Substitutions in an antibody Fv against a Bradyrhizobium DUF1918 protein

The binder covered a largely strand-built surface of the DUF1918 domain-containing protein from Bradyrhizobium, extending onto nearby loops. All structures and binding effects described here were computed, not measured.

Target: MTKYSPNEKVIVRYIDNARYPARIVRLEPRAADHHPDDGDSYLVRWDPRDPNIPETYVAHEENIQRYK

Starting Fv: VH: EVHLLESGGNLVQPGGSLRLSCAASGFTFSSYYMSWVRQAPGKGLEWVSGVNRNGSNIDYADAVKGRFTITRDNSKNTLYLQMNSLRAEDTAIYYCAKGYKEGLIITLASWGQGTLVTVSS VL: DIQMTQSPSSLSASVGDRVTITCQASQDIYFLLAWYQQKPGKAPELRIYDADTLHTGVPSRFSGSGSGTDFTFTISSLQPEDIATYYCQQYKKSTLTFGPGTKVDIK

Folding the sequences together gives this model.
Amino acid sequence: MTKYSPNEKVIVRYIDNARYPARIVRLEPRAADHHPDDGDSYLVRWDPRDPNIPETYVAHEENIQRYK
Amino acid sequence: EVHLLESGGNLVQPGGSLRLSCAASGFTFSSYYMSWVRQAPGKGLEWVSGVNRNGSNIDYADAVKGRFTITRDNSKNTLYLQMNSLRAEDTAIYYCAKGYKEGLIITLASWGQGTLVTVSS
Amino acid sequence: DIQMTQSPSSLSASVGDRVTITCQASQDIYFLLAWYQQKPGKAPELRIYDADTLHTGVPSRFSGSGSGTDFTFTISSLQPEDIATYYCQQYKKSTLTFGPGTKVDIK
Repeated sequence: MTKYSPNEKVIVRYIDNARYPARIVRLEPRAADHHPDDGDSYLVRWDPRDPNIPETYVAHEENIQRYK
Repeated sequence: EVHLLESGGNLVQPGGSLRLSCAASGFTFSSYYMSWVRQAPGKGLEWVSGVNRNGSNIDYADAVKGRFTITRDNSKNTLYLQMNSLRAEDTAIYYCAKGYKEGLIITLASWGQGTLVTVSS
Repeated sequence: DIQMTQSPSSLSASVGDRVTITCQASQDIYFLLAWYQQKPGKAPELRIYDADTLHTGVPSRFSGSGSGTDFTFTISSLQPEDIATYYCQQYKKSTLTFGPGTKVDIK
């Protein structure tokens, strides 16, 4: 069972250590040695779009929170 | 019941050093964001530093970068603040505060009573 | 860093009055704002997070609203125990910042 589903509204902490609204696109593939405690990564798409950063980003679930 | 107890506040001269400790109980310390916030006498709140649950992400206010070091010891349920090169403007009550398990909600849900640091000649 | 301002810096009101405090951010912080109450001689206490969500155990007379750069904290019917200084705090950036505070007194 995955923590997030496609098109869910989220807040994501980006590499600049700031938080941005986004939507979940999909779960990213797990490594062969993946352990349940490692958590999952997701491809997200910024919404609204910020032209100064890439359109999408792969974020680990520790950097994702559901948007209210 | 969450309990946070700060200690180590003292009177020091400018240029001196102090190490603050925050003893935590009543929750799983290693699962939470932890922070130091200070308040100069009669003034507002000023965030000082914070650290995520495993210590991999640390942030400092500009005013203390290079002089203060936040650490946590999850085996001792203790948060620390090493303060070097102290200045008069560092005089304040220093609070230890507990955040949330999830690392993105950096709101400070529980606070200690504070420890007073006075930097004076 | 994100600078926060608050208005007014202080106010006095009667018991039962509706009290409104505002907070402004120097940039868009979406909904990533908290409100704290600090009673005289005490540590601050979290009242509102995510701009409009009451922290557990907070009386329903407290509320928050806003998004983006402009935020409002409201006490619908001021009580004597609400004498305190109120601070907003942004957490869009991990370098947290507080507003300068609004002191609320009873007439």

Each chain is numbered sequentially. Binder residues are marked VH or VL, and unmarked residues are the target's. Each step was compared with the parent, the best design up to that point.

Step 1. With phenylalanine in place of VH Asn57, alanine in place of VH Ile105 and glutamate in place of VL Lys92, the predicted verdict was strongly destabilizing for binding. In the parent, VH Asn57 grazed Arg13, VH Ile105 lay against Gln65, and VL Lys92 shared a backbone hydrogen bond with Arg19. The variant could not be placed reliably, leaving the cause unresolved.

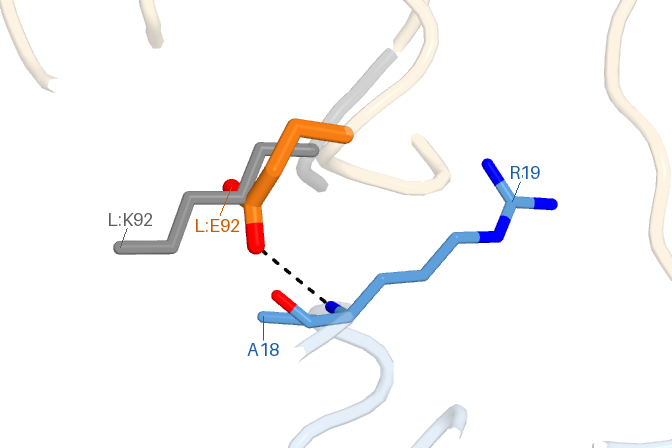
Glutamate (new side chain, orange) in place of VL Lys92 (old, gray), with target Ala18 and Arg19 (blue). These views use one predicted model apiece and draw its polar contacts as dashes; the description keeps to bonds found in a majority of the models.

Step 2. When glutamine was put in place of VL Lys92, predicted binding went up. This CDR-L3 position kept its backbone pairing with Arg19, and the amide added a hydrogen bond to that residue's backbone, which plausibly explained the gain. The variant became the parent.

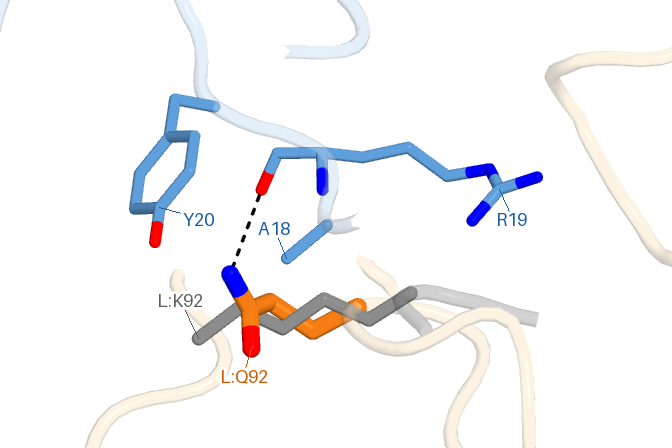
Glutamine in place of VL Lys92, with target Ala18, Arg19 and Tyr20.

Step 3. With valine in place of VH Tyr100, modelled engagement remained about steady. Although in CDR-H3, neither side chain made lasting contact with the target. The parent was kept.

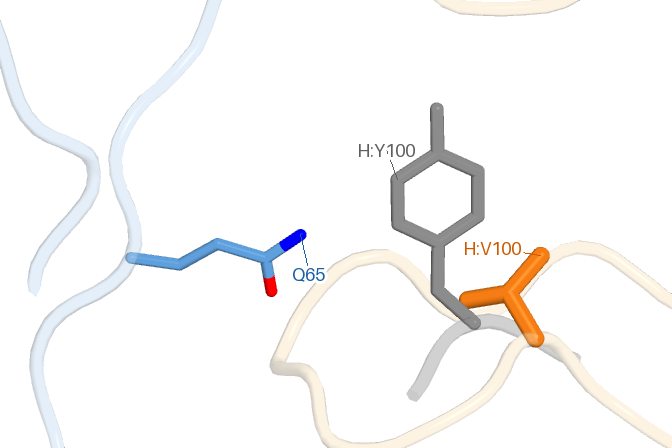
Valine in place of VH Tyr100, with target Gln65.

Step 4. Modelling suggested that, with leucine in place of VH Tyr100, phenylalanine in place of VH Leu104 and tyrosine in place of VL Leu32, the binder lost much affinity. VH Phe104 packed against Arg19 but gave up Ile64 and Gln65, including the backbone hydrogen bond to the latter, and VH Asp59 lost its bond to Asn17. The other two positions kept their contact patterns, so the ring at VH 104 may have fitted poorly. The parent stood.

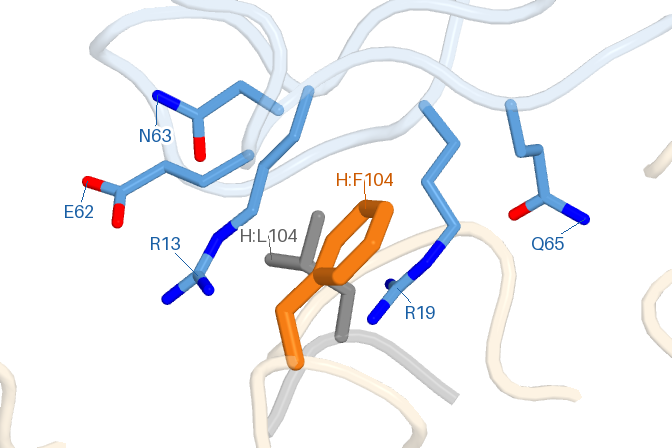
Phenylalanine in place of VH Leu104, the old binder overlaid on the new pose, with target Arg13, Arg19, Glu62, Asn63 and Gln65.

Step 5. Valine in place of VH Leu104, glutamine in place of VL His55 and asparagine in place of VL Tyr91 made the binder more potent in prediction. VH Val104 retained leucine's packing on Arg13 and Asn63 to Gln65 and both backbone hydrogen bonds, and also reached Ile11 and Arg19. The VL positions had little or no contact. A compact side chain may have seated CDR-H3 better, though its share was not isolated. All three were carried forward.

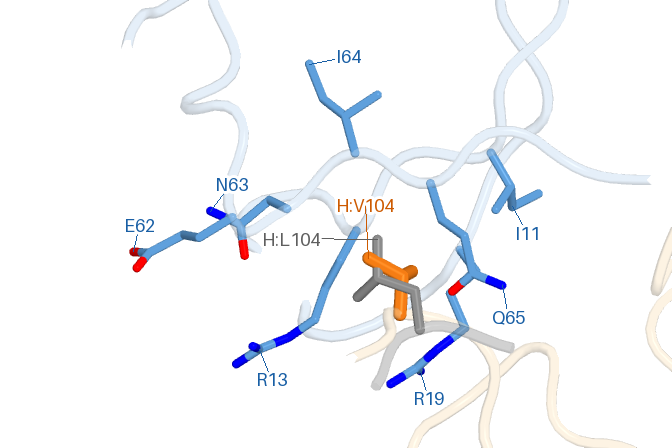
Valine in place of VH Leu104, with target Ile11, Arg13, Arg19 and Glu62 to Gln65.

Step 6. Arginine in place of VH Asn57 and glycine in place of VL Phe31 were together predicted to stabilize binding. In CDR-H2, the long arginine formed a salt bridge with Glu62 and a hydrogen bond with Asn63, and lay against Arg13 despite their like charges. In CDR-L1, the ring's packing on Ile11 and Tyr67 disappeared, while VH Ile105, VL Leu32 and VL Asp50 closed on Tyr67, perhaps using the vacated space. Both substitutions entered the parent.

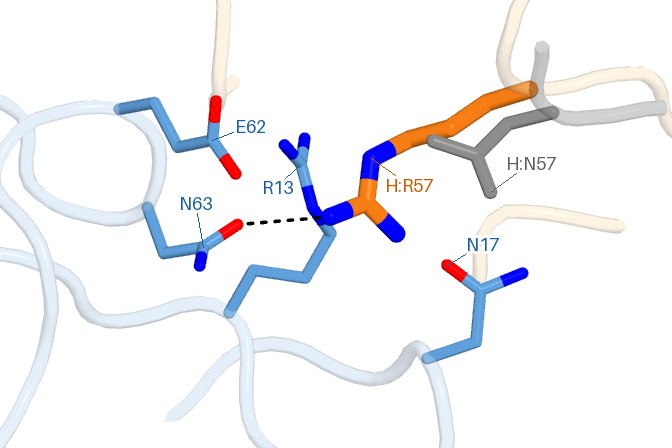
Arginine in place of VH Asn57, with target Arg13, Asn17, Glu62 and Asn63.

Step 7. Given leucine in place of VH Asp59, aspartate in place of VH Ile105 and phenylalanine in place of VL Leu32, predicted binding stayed about level. The bond from VH 59 to Asn17, the packing of VH 105 and the polar contacts of VH Arg57 were lost. VL Phe32 spread onto Tyr20 and Pro21, possibly compensating. The parent was unchanged.

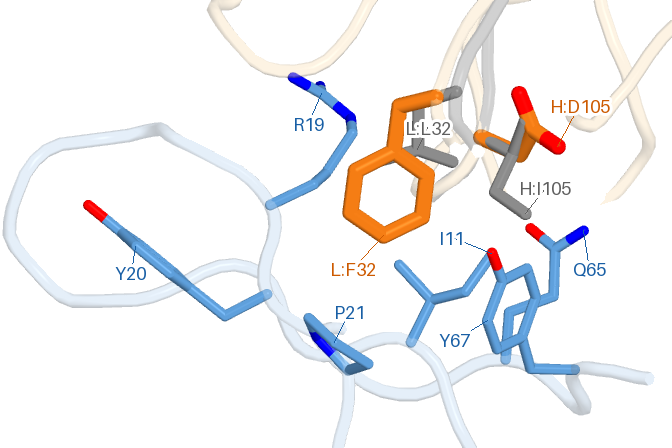
Phenylalanine in place of VL Leu32 and aspartate in place of VH Ile105, with target Ile11, Arg19 to Pro21, Gln65 and Tyr67.

Step 8. With tryptophan in place of both VH Val104 and VL Asp50, modelled engagement faded sharply. VH Trp104 packed widely but, like phenylalanine, lost the backbone bond to Gln65, again suggesting excess bulk. VL Trp50 traded a hydrogen bond to Lys68 for packing, and VH Arg57 released Glu62 and Asn63. Neither substitution was retained.

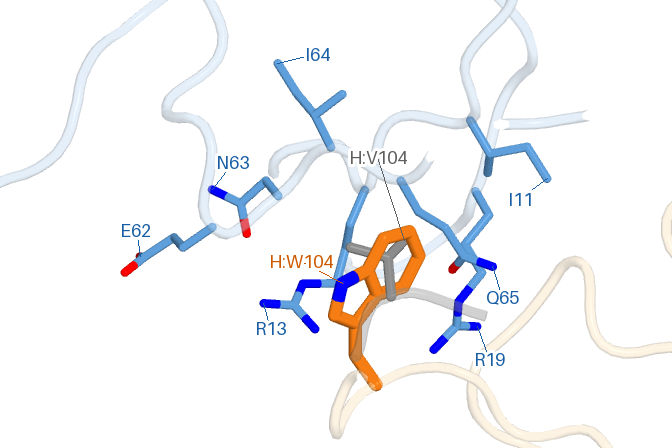
Tryptophan in place of VH Val104, with target Ile11, Arg13, Arg19 and Glu62 to Gln65.

Step 9. Modelling suggested that, with valine in place of VH Thr107 and arginine in place of VL Lys93, the binder roughly retained its affinity. VH 107 stayed off the target. VL Arg93 settled against Ala18, which lysine had only brushed, while VL Asp50 stopped packing on Tyr67. The parent was kept.

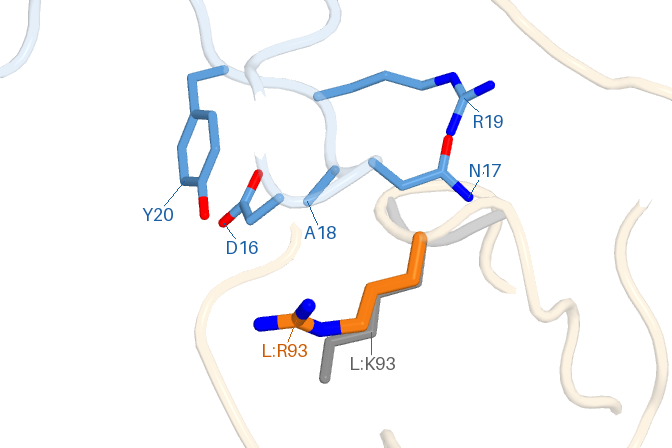
Arginine in place of VL Lys93, with target Asp16 to Tyr20.

Step 10. Proline in place of VL Asp50, serine in place of VL Asp52 and alanine in place of VL Ser94 left the binder less potent in prediction. CDR-L2 lost its hydrogen bond and salt bridge to Lys68, and removing the VL 94 hydroxyl eliminated bonds to Asn17 and Arg19. VH Arg57 also lost its polar contacts. New packing elsewhere apparently could not compensate, and the parent stood.

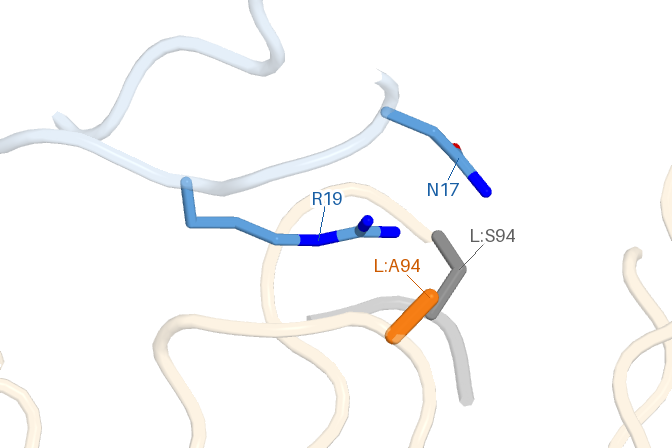
Alanine in place of VL Ser94, with target Asn17 and Arg19.

Step 11. For glutamine in place of VH Arg57 and arginine in place of VL Gln92, the predicted verdict was about neutral for binding. VH Gln57 no longer reached Glu62 or Asn63. VL Arg92 preserved both bonds to the Arg19 backbone and added packing on Tyr20, which may have offset that loss. Neither was adopted.

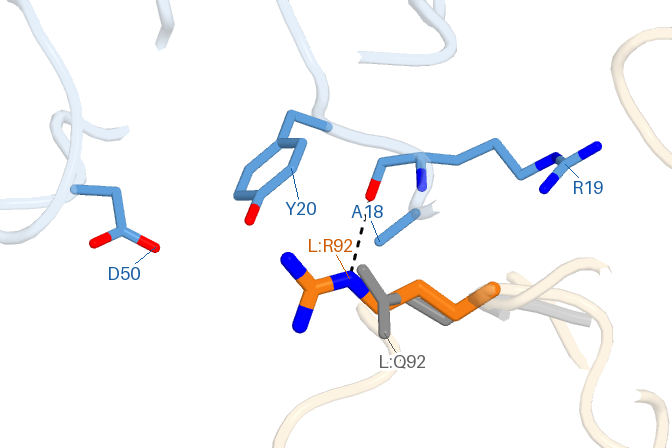
Arginine in place of VL Gln92, with target Ala18 to Tyr20 and Asp50.

Step 12. When leucine was put in place of VL Gln92, predicted binding went down steeply, and no dependable pose emerged. Leucine's side chain cannot hydrogen-bond to the Arg19 backbone as glutamine's did, so a nonpolar group probably suited this site poorly. The parent was kept.

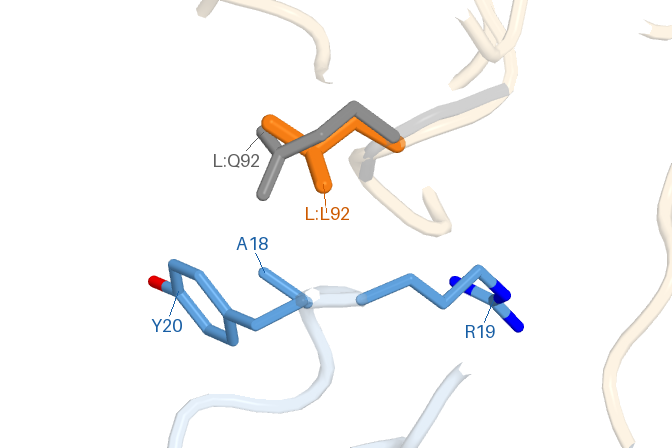
Leucine in place of VL Gln92, the variant overlaid on the parent's pose, with target Ala18 to Tyr20.

Step 13. With phenylalanine in place of VL Gly31, leucine in place of VL Gln92 and glutamine in place of VL Lys93, modelled engagement weakened greatly. VL Leu92 kept only the backbone pairing with Arg19, and VL 93 remained marginal. The restored ring lay on Ile11 and Tyr67, while VH Ile105 and VL Leu32 left Tyr67. Leucine alone had already produced a large predicted loss, so the ring's share was unclear. The parent stood.

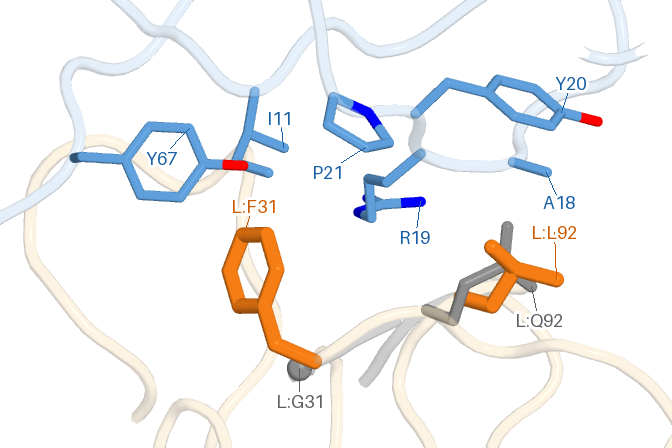
Leucine in place of VL Gln92 and phenylalanine in place of VL Gly31, with target Ile11, Ala18 to Pro21 and Tyr67.

Step 14. Modelling suggested that, with phenylalanine in place of VL Gly31 and asparagine in place of VL Gln92, the binder lost much affinity. VL Asn92 made both bonds to Arg19, so these were not sufficient. VL Phe31 packed broadly, but VH Ile105 lost Tyr67, VH Ile106 lost Arg19 and VH Arg57 lost Glu62. The ring or the shorter amide may have shifted the fit. The parent was unchanged.

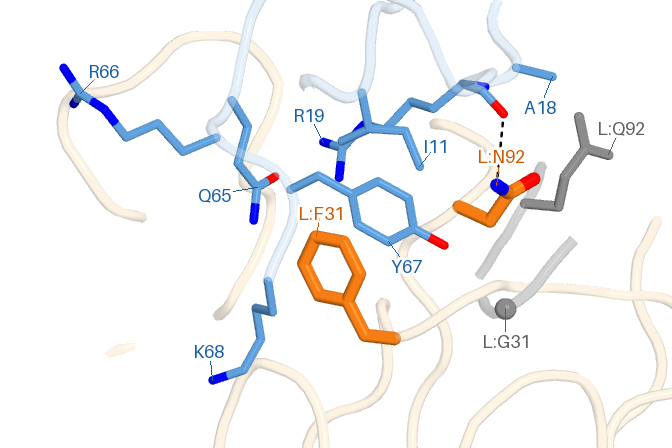
Asparagine in place of VL Gln92 and phenylalanine in place of VL Gly31, with target Ile11, Ala18, Arg19 and Gln65 to Lys68.

Step 15. Lysine in place of VH Arg57, valine in place of VH Ile105 and phenylalanine in place of VL Gly31 made the binder less potent in prediction. VH Lys57 found no stable partner, and the shorter VH Val105 kept Gln65 but not Ile11 or Tyr67. VL Phe31 covered those two, while VL Leu32 and VL Asp50 left Tyr67, again suggesting crowding. The parent was kept.

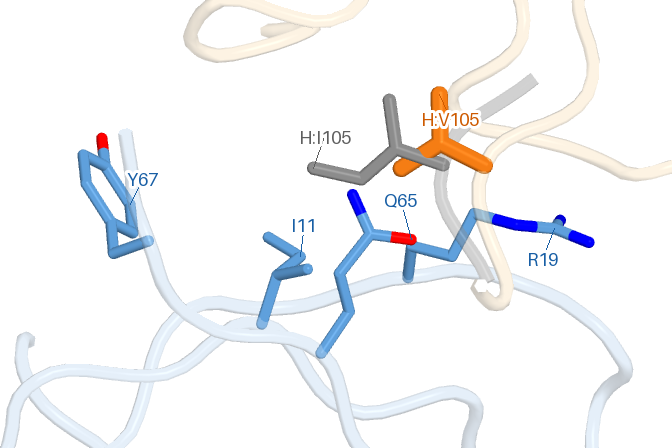
Valine in place of VH Ile105, with target Ile11, Arg19, Gln65 and Tyr67.

The best design came from step 6 and carried VH Arg57 and Val104 with VL Gly31, Gln55, Asn91 and Gln92. Its interface was modelled with confidence, and its predicted binding far exceeded that of the starting Fv.

Final Fv: VH: EVHLLESGGNLVQPGGSLRLSCAASGFTFSSYYMSWVRQAPGKGLEWVSGVNRNGSRIDYADAVKGRFTITRDNSKNTLYLQMNSLRAEDTAIYYCAKGYKEGVIITLASWGQGTLVTVSS VL: DIQMTQSPSSLSASVGDRVTITCQASQDIYGLLAWYQQKPGKAPELRIYDADTLQTGVPSRFSGSGSGTDFTFTISSLQPEDIATYYCQQNQKSTLTFGPGTKVDIK

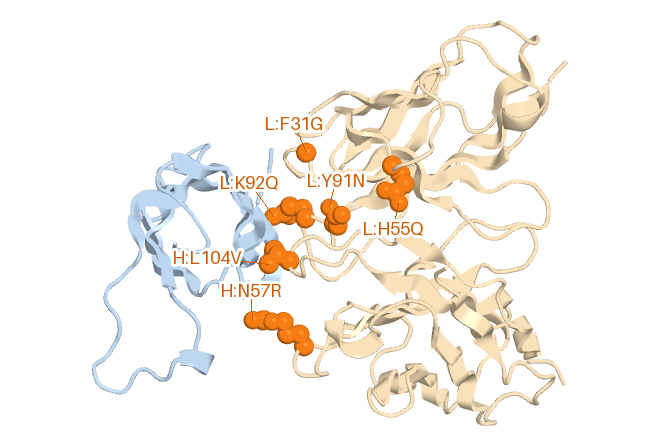
The final complex, with the target pale blue, the binder pale orange and side chains differing from the start as orange spheres.

The predictions favored a binder anchored on Arg19 and Gln65. VL 92 suited a long hydrogen-bond donor facing the Arg19 backbone, glutamine or possibly arginine, and VH 104 a compact aliphatic residue that preserved backbone bonds to both anchors. Glycine at VL 31 appeared to leave Tyr67 accessible to VH Ile105 and VL Leu32. The favored polar partners were VL Ser94 for Asn17 and Arg19, VL Asp50 and Asp52 for Lys68, and VH Arg57 for Glu62, although that last salt bridge was not always needed. The predictions disfavored leucine at VL 92 and, on evidence from combined substitutions only, aromatic rings at VH 104 or VL 31 and removal of the polar groups facing Asn17, Arg19 and Lys68 together.